# Changing a minibinder against a MaoC family dehydratase

The target was a MaoC family dehydratase from Alphaproteobacteria, or possibly one domain of it.

Target sequence: MGKYYEELEPGQIYKHQVTRTVTDVDNLMFTALSHNDQPLHLDEEFGKKSIYGSRVVSSLYTLAFTNGVAVRTLTLGTLIGNLGYEQIRFPNPVRIGDTLRSESEVIEVRPSKKYPNAGVVTMEHRGYNQRDEVVCIARQVGLMSKRPAEAE

Starting minibinder sequence: SSDDNMSEEERENYQKNYQESVDMLQEFVDFVKKEGSKEEIKYLKKLFERMLSLAQEKDSKRFFKSLIKQLS

Modelled complex:
């Protein structure tokens, strides 16, 4: 079970346990499902001539991993809805063979005007590679459930 | 290629995760062969054909060829 709104306070940092070395199969699966057929992601010879010097993994895969591994820690069963992202940035590329990890910081919490049993939480998810370079920064705004009222 | 800058640990991590990806897809194929409809099998085969057409690495090409054959 993830965190309820009342458990989240600005400045809390959560380091997520799941890590992933990005494989060729991972990259192919994501690009095929998302129809992102960019030669930058798929064609090594094209990538060698690019500003990156190699194929690079789709930045949307990197976002999906960076945010997704936070679910078990923070939002599993407690996120009512994803209200969107304030910023998404990709400061460094991810290459096939890189190992990714993620952490999240609670940035802001506030009561919801529209939903009295919920609050709005801004979380900054940060993805890193094995060299501790930042590969993703995403500020997710989520509608988070408050603790359920006791039945009795 | 013959020039690989990966450390021994990085190569071991890559191979471990590669095998996990392969195993996951094989288990899914096994499930679909047993429980799937003709339409679901056809869709999955087309998806793997797309992955094969996009693949650049020999091991990945071999793997997707195997999955397509199993669904044929």

All structures, and all verdicts on whether a change helped, hurt or preserved binding, were computed rather than measured.

## The binder's first and second helices

Step 1 changed Glu20 to Gln in the binder's first helix. The starting design served as the reference, the best design so far, but it could not be placed reliably on the target, so Glu20 had no known partners. Predicted binding was essentially unchanged. Removing the negative charge left the placement just as uncertain, and the starting design remained the reference.

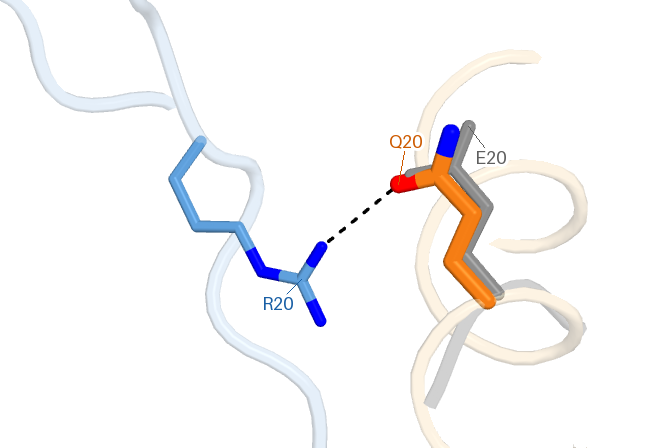
Binder Glu20 to Gln beside the target's Arg20, with the old side chain in gray, the new one in orange and the target in blue. These views use one predicted model apiece and draw its polar contacts as dashes; a bond that most other predictions lack is treated as absent in the text.

Step 2 changed Tyr14 to Asn in the first helix and Leu54 to Trp in the second. Neither original residue had contacts that could be trusted. The pair reduced predicted binding and was dropped. One change replaced an aromatic ring with a small polar group and the other added considerable bulk, but with the complex still poorly defined, neither could be singled out.

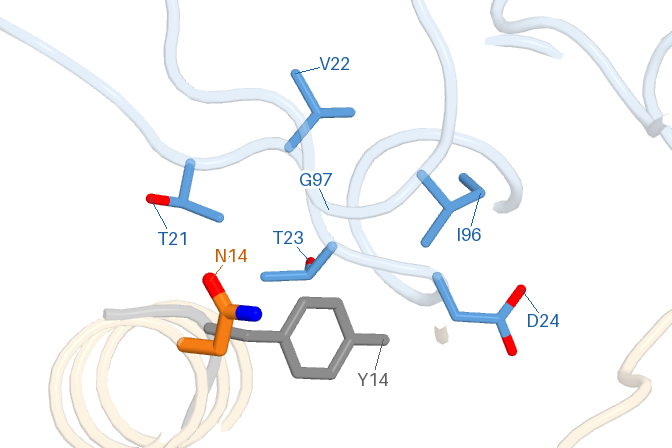
Binder Tyr14 to Asn, with the target's Thr21, Val22, Thr23, Asp24, Ile96 and Gly97.

Step 3 changed Met51 to Ala in the second helix, again at a position with no established partners. Predicted binding improved, and this design became the reference. The binder now took up a defined position, with Ala51 just grazing the target's Leu28 and Met29. So light a contact seemed unlikely to account for the gain. More plausibly, the long methionine had been in the way, and a methyl group let the helix settle against the target.

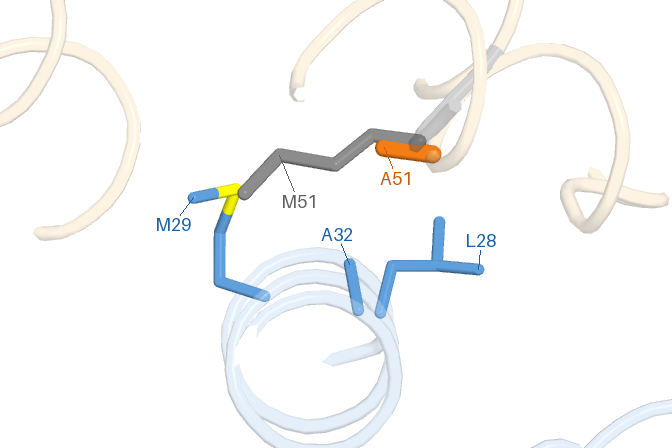
Binder Met51 to Ala, with the target's Leu28, Met29 and Ala32.

Step 4 changed Asn17 to Asp and Leu54 to Phe. In the first helix, Asn17 had lain against the target's Arg20 and Thr21, hydrogen bonding to the arginine and to the threonine's backbone. Leu54 had touched the target's Leu42. Together the changes improved predicted binding, and both were carried forward.

Asp17 kept much the same contacts, although the hydrogen bond to the target's Arg20 now came from its backbone. Phe54 reached beyond the target's Leu42 to Thr31, Ala32 and Asp37. A broad ring covering more surface was an appealing explanation, but neither change was tested alone, so the credit could not be divided.

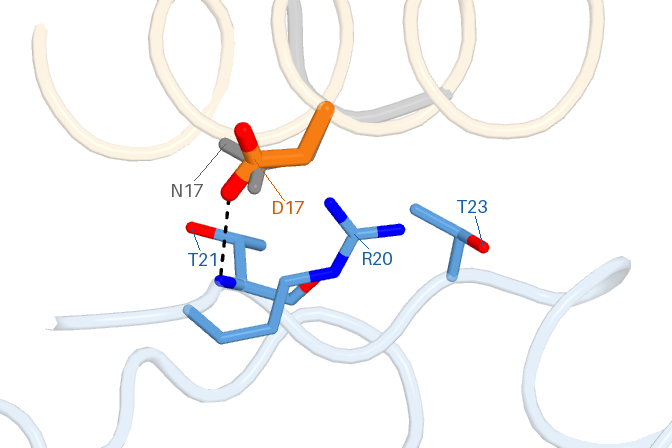
Binder Asn17 to Asp, with the target's Arg20, Thr21 and Thr23.

## The target's Met29 patch and the binder's N terminus

Step 5 changed Phe48 to Val and Arg50 to Glu, both in the second helix. Phe48 had rested on the target's Met29. Arg50 had lain along the target's Ala32 and His35 and donated a hydrogen bond to the backbone of Ala32. Predicted binding was sharply reduced, and the reference stayed as it was.

Val48 had no lasting contact with the target, while Glu50 put a negative charge near the target's Asp37. The effects spread: binder Leu47 lost the target's Met29 and Ala32, and binder Gln56 lost its hydrogen bond to the target's Asp43 while coming to rest on Arg55. Binder Glu57 also ended up near the like-charged target Asp24. Lost packing and charge repulsion could each have unsettled the helix.

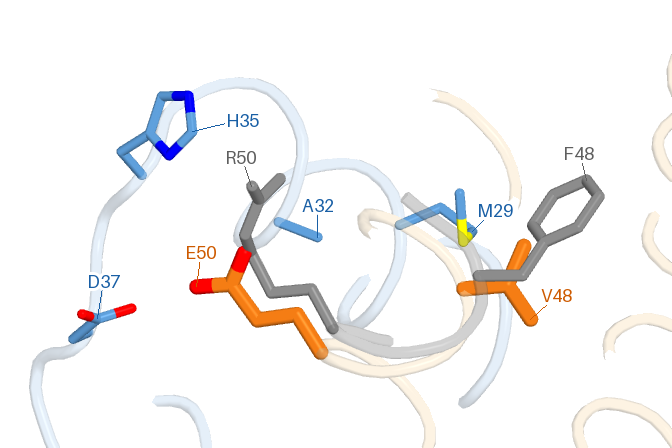
Binder Arg50 to Glu and Phe48 to Val, with the target's Met29, Ala32, His35 and Asp37.

Step 6 changed Phe48 to Met, replacing the ring that leaned on the target's Met29. This left predicted binding about where it was, and Phe48 was retained. Met48 reached the same target methionine. The position apparently did not require an aromatic ring, since a long, flexible nonpolar chain could span the gap that the short valine had left.

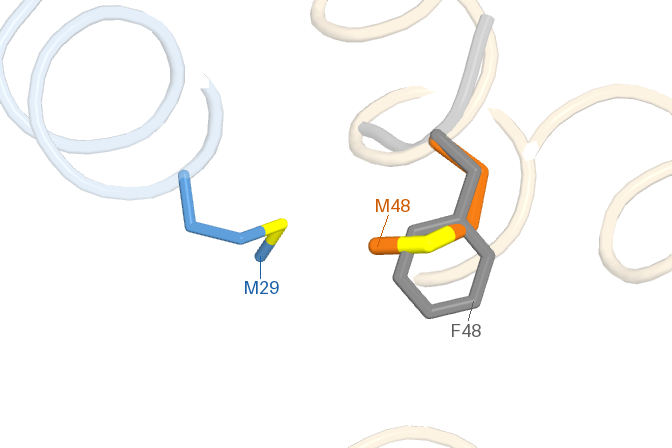
Binder Phe48 to Met, with the target's Met29.

Step 7 changed Ser2 to Ile in the binder's N-terminal loop, where the serine had made no persistent contact with the target. The result was an improvement in predicted binding, and Ile2 joined the reference. The new side chain settled against the target's Asp24 and Ile96. A branched hydrocarbon suits a neighbor such as isoleucine, and it probably extended the interface by covering surface that the small, polar serine had left open.

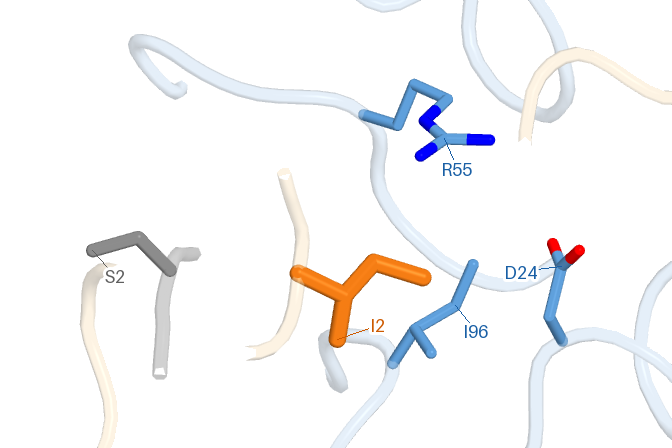
Binder Ser2 to Ile, with the target's Asp24, Arg55 and Ile96.

Step 8 changed Leu47 to Asn in the second helix. The leucine had nestled among the target's Met29, Ala32 and Leu33. Predicted binding fell steeply, and the change was discarded. Asn47 touched only Leu33 of that group, and binder Phe54 lost the target's Thr31. These nonpolar target side chains offer an amide little to hydrogen bond with, so asparagine probably gave up hydrophobic packing without gaining anything in return.

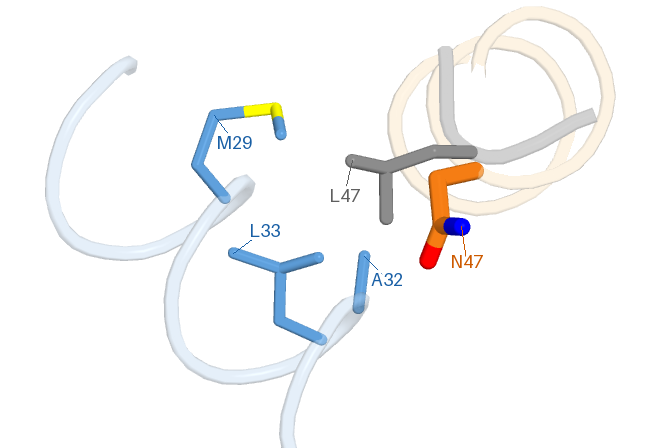
Binder Leu47 to Asn, with the target's Met29, Ala32 and Leu33.

Step 9 changed Leu25 to Phe in the first helix, at another position that touched the target's Met29. The design showed reduced predicted binding and was set aside. Phe25 kept that contact and added the target's Val25, but binder Phe54 came away from the target's Thr31 and Ala32. The rigid ring may have wedged the binder into a slightly different position, illustrating how a contact gained locally can cost packing elsewhere.

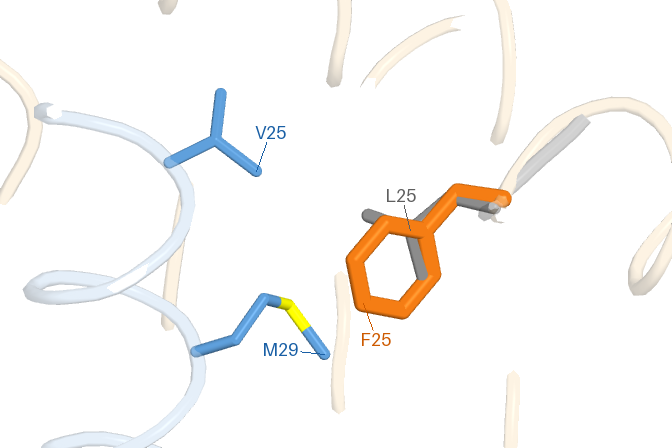
Binder Leu25 to Phe, with the target's Val25 and Met29.

## Polar and nonpolar positions along the binder's helices

Step 10 changed Glu20 to Asp and Leu25 to Met. In the reference, Glu20 formed a salt bridge with the target's Arg20, and Leu25 lay against the target's Met29. Predicted binding held steady, so neither change was adopted. Asp20 preserved the salt bridge and Met25 preserved the packing, although binder Asp17 lost a hydrogen bond to the target's Thr21. Each replacement kept the chemistry of the original, and methionine's flexibility may have let it fit where phenylalanine had fitted poorly.

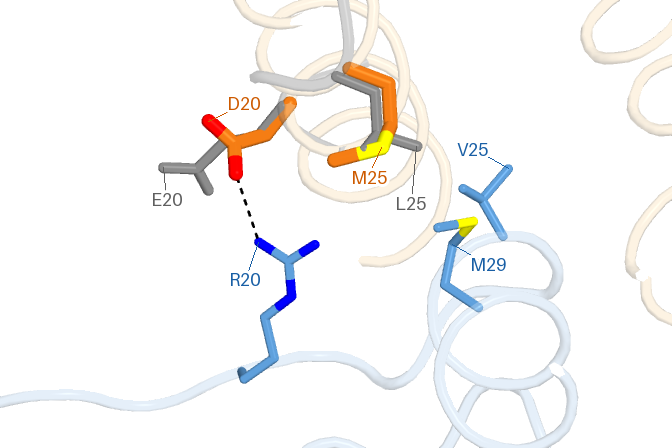
Binder Leu25 to Met and Glu20 to Asp, with the target's Arg20, Val25 and Met29.

Step 11 changed Arg11 to Lys, at a first-helix position with no regular partner on the target. There was no appreciable change in predicted binding, and Arg11 stayed. Lysine likewise made no lasting contact and kept the positive charge. Binder Asp17 again lost a hydrogen bond to the target's Thr21, suggesting that this particular bond mattered little.

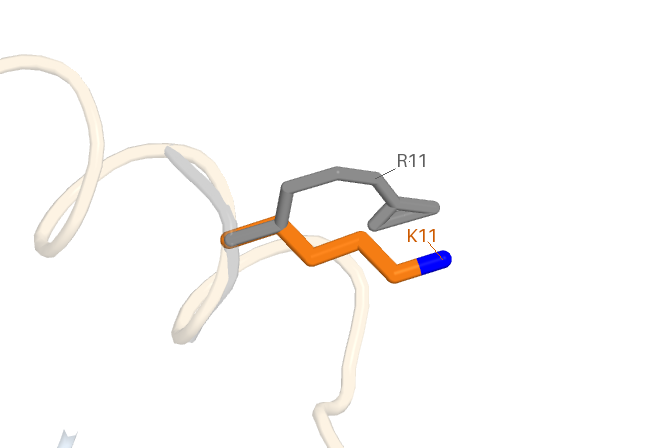
Binder Arg11 to Lys, with no target residue near enough to be drawn.

Step 12 changed Glu49 to Lys in the second helix. The glutamate had not engaged the target in any consistent way. Predicted binding was effectively the same, and the reference was kept. Lys49 also stayed clear of the target, which probably explained why even a charge reversal was tolerated. Next door, the reversal at binder position 50 had placed a glutamate close to a target carboxylate.

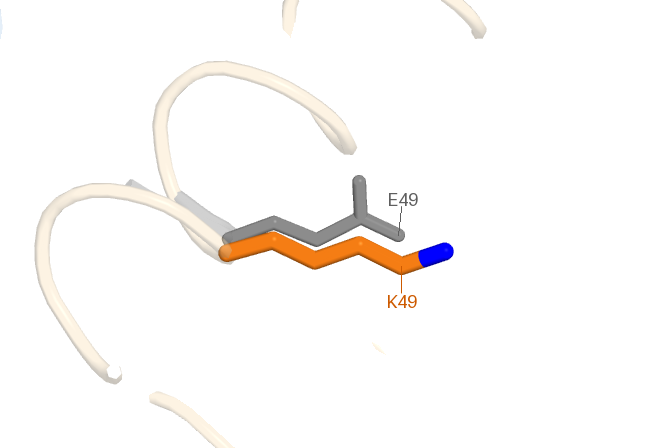
Binder Glu49 to Lys, with no target residue within drawing range.

Step 13 changed Leu25 to Pro and Leu47 to Val. Both leucines had touched the target's Met29, and Leu47 had also met Ala32 and Leu33. This combination reduced predicted binding and was not kept.

Pro25 lost steady contact with the target, and Val47 reached only the target's Leu33. Binder Phe54 slipped off the target's Thr31 and Ala32, and binder Ala55 left the target's Leu28, although binder Ser21 gained packing against the target's Thr23. Proline tends to disrupt helices, and valine is shorter than leucine, so either could have loosened the fit.

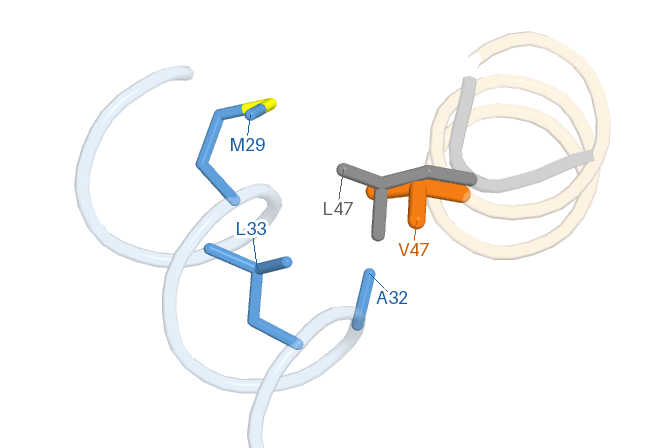
Binder Leu47 to Val, with the target's Met29, Ala32 and Leu33.

## Around the target's Thr21, Thr23 and Leu42

Step 14 changed Tyr14 to Phe, removing only a hydroxyl group. The tyrosine had lain across the target's Thr21, Thr23, Ile96 and Gly97 and hydrogen bonded to the backbone of Asp24. A large reduction in predicted binding followed, and Tyr14 was retained.

Phe14 still touched the target's Thr21, Thr23 and Gly97, but the hydrogen bond and the Ile96 contact were gone. Binder Phe54 also lost the target's Thr31. The hydroxyl had probably anchored the ring to the target's main chain, helping to position the binder as a whole.

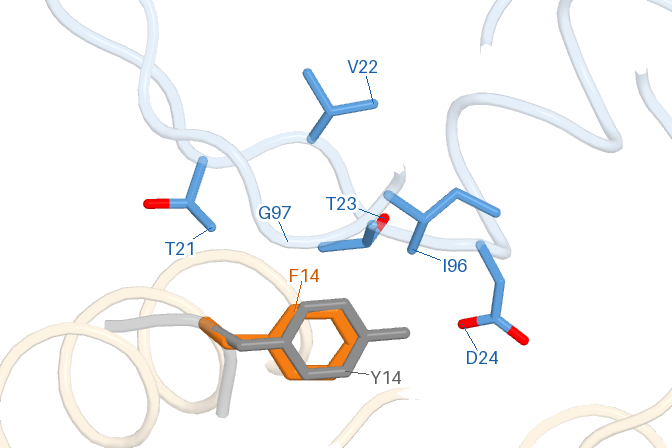
Binder Tyr14 to Phe, with the target's Thr21, Val22, Thr23, Asp24, Ile96 and Gly97.

Step 15 changed Ser21 to Trp and Phe54 to Thr. In the first helix, Ser21 had hydrogen bonded to the target's Arg20, Thr23 and Asp26 and touched Val25. Phe54 had covered the target's Thr31, Ala32, Asp37 and Leu42. Predicted binding was reduced, and both changes were dropped.

Trp21 lay against the target's Val25, Asp26 and Met29, but kept only the hydrogen bond to Asp26. Thr54 touched just the target's Leu42. Binder Asp17 lost a hydrogen bond to the target's Thr21, and binder Phe63 lost the target's Val25. Crowding a compact polar site and shrinking a broad contact were both plausible causes, and this step could not separate them.

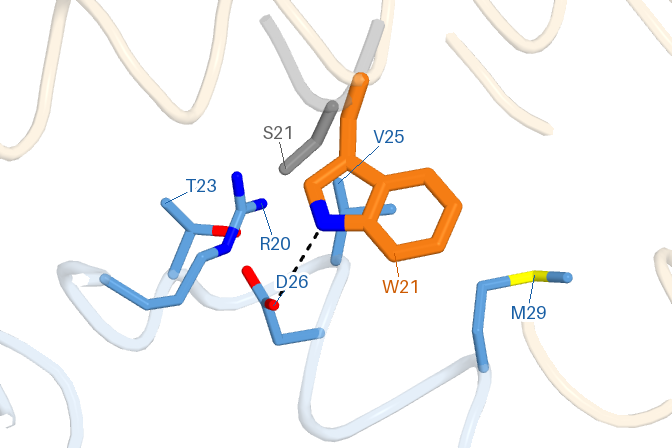
Binder Ser21 to Trp, with the target's Arg20, Thr23, Val25, Asp26 and Met29.

Step 16 changed Asp17 to Tyr and Phe54 to Tyr. Asp17 had rested on the target's Arg20 and Thr21 and hydrogen bonded to the latter, while Phe54 had spanned the target's Thr31, Ala32, Asp37 and Leu42. The pair left predicted binding roughly unchanged, so the reference stood.

Tyr54 reproduced the phenylalanine's contacts, and Tyr17 kept the packing without the hydrogen bonds. Binder Asn13 gained a hydrogen bond to the target's Thr21, while binder Tyr14 lost contact with that threonine and binder Glu10 lost its bond to the target's Gln130. The preserved ring at position 54 and the replacement hydrogen bond may have cushioned these losses.

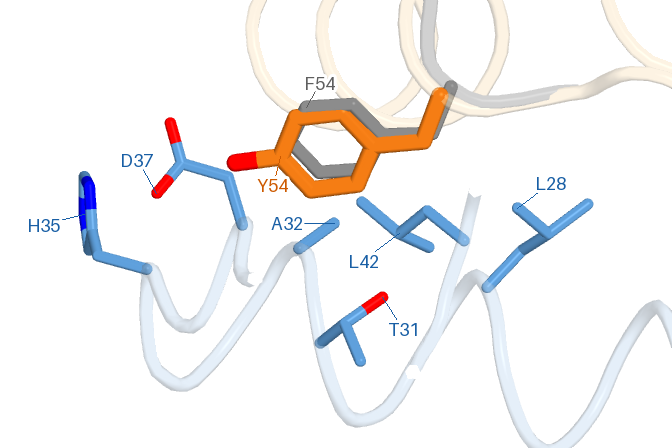
Binder Phe54 to Tyr, with the target's Leu28, Thr31, Ala32, His35, Asp37 and Leu42.

## What the target asked of a binder

The best design overall came from step 7 and carried Ser2 to Ile, Asn17 to Asp, Met51 to Ala and Leu54 to Phe. Its predicted binding was greatly improved over the start, and its interface was modelled with confidence.

Final sequence: SIDDNMSEEERENYQKDYQESVDMLQEFVDFVKKEGSKEEIKYLKKLFERALSFAQEKDSKRFFKSLIKQLS

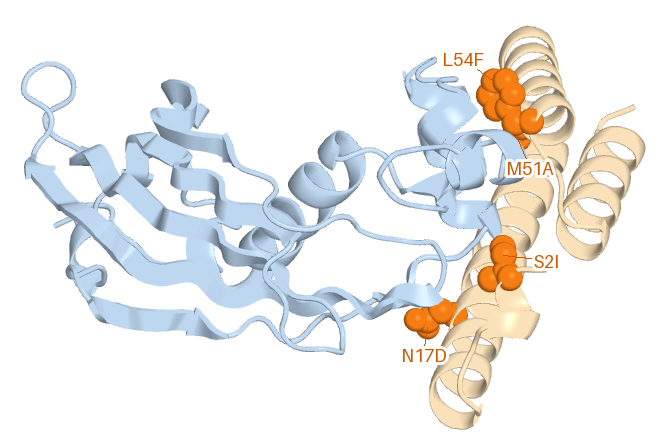
The final complex, with the target in pale blue, the binder in pale orange and the side chains that differ from the start as orange spheres.

The predictions favored nonpolar cover for the target's helical patch of Val25, Leu28, Met29, Ala32 and Leu33. That meant leucine at binder position 47, leucine or methionine at 25, phenylalanine or methionine at 48, and a small alanine at 51, with binder Phe63 and Phe64 adding further packing. Designs with Phe or Tyr at binder position 54 extended this cover to the target's Leu42, and isoleucine at position 2 reached the target's Ile96.

Among polar contacts, the predictions most clearly favored binder Tyr14, with its hydrogen bond to the backbone of the target's Asp24. The best model also kept a small hydrogen-bonding serine at binder position 21, an acid at 20 facing the target's Arg20, and arginine at 50 bonded to the backbone of the target's Ala32, though these were never isolated in a well-defined complex. Binder positions 11 and 49, and apparently 17, were more forgiving.

The predictions argued against removing the hydroxyl from binder Tyr14, placing a polar amide at 47, or adding bulk with phenylalanine at 25 or methionine at 51. With less certainty, because the changes came in pairs, they also disfavored tryptophan at 21, proline at 25, short side chains at 47, 48 and 54, and a negative charge at 50 beside the target's Asp37.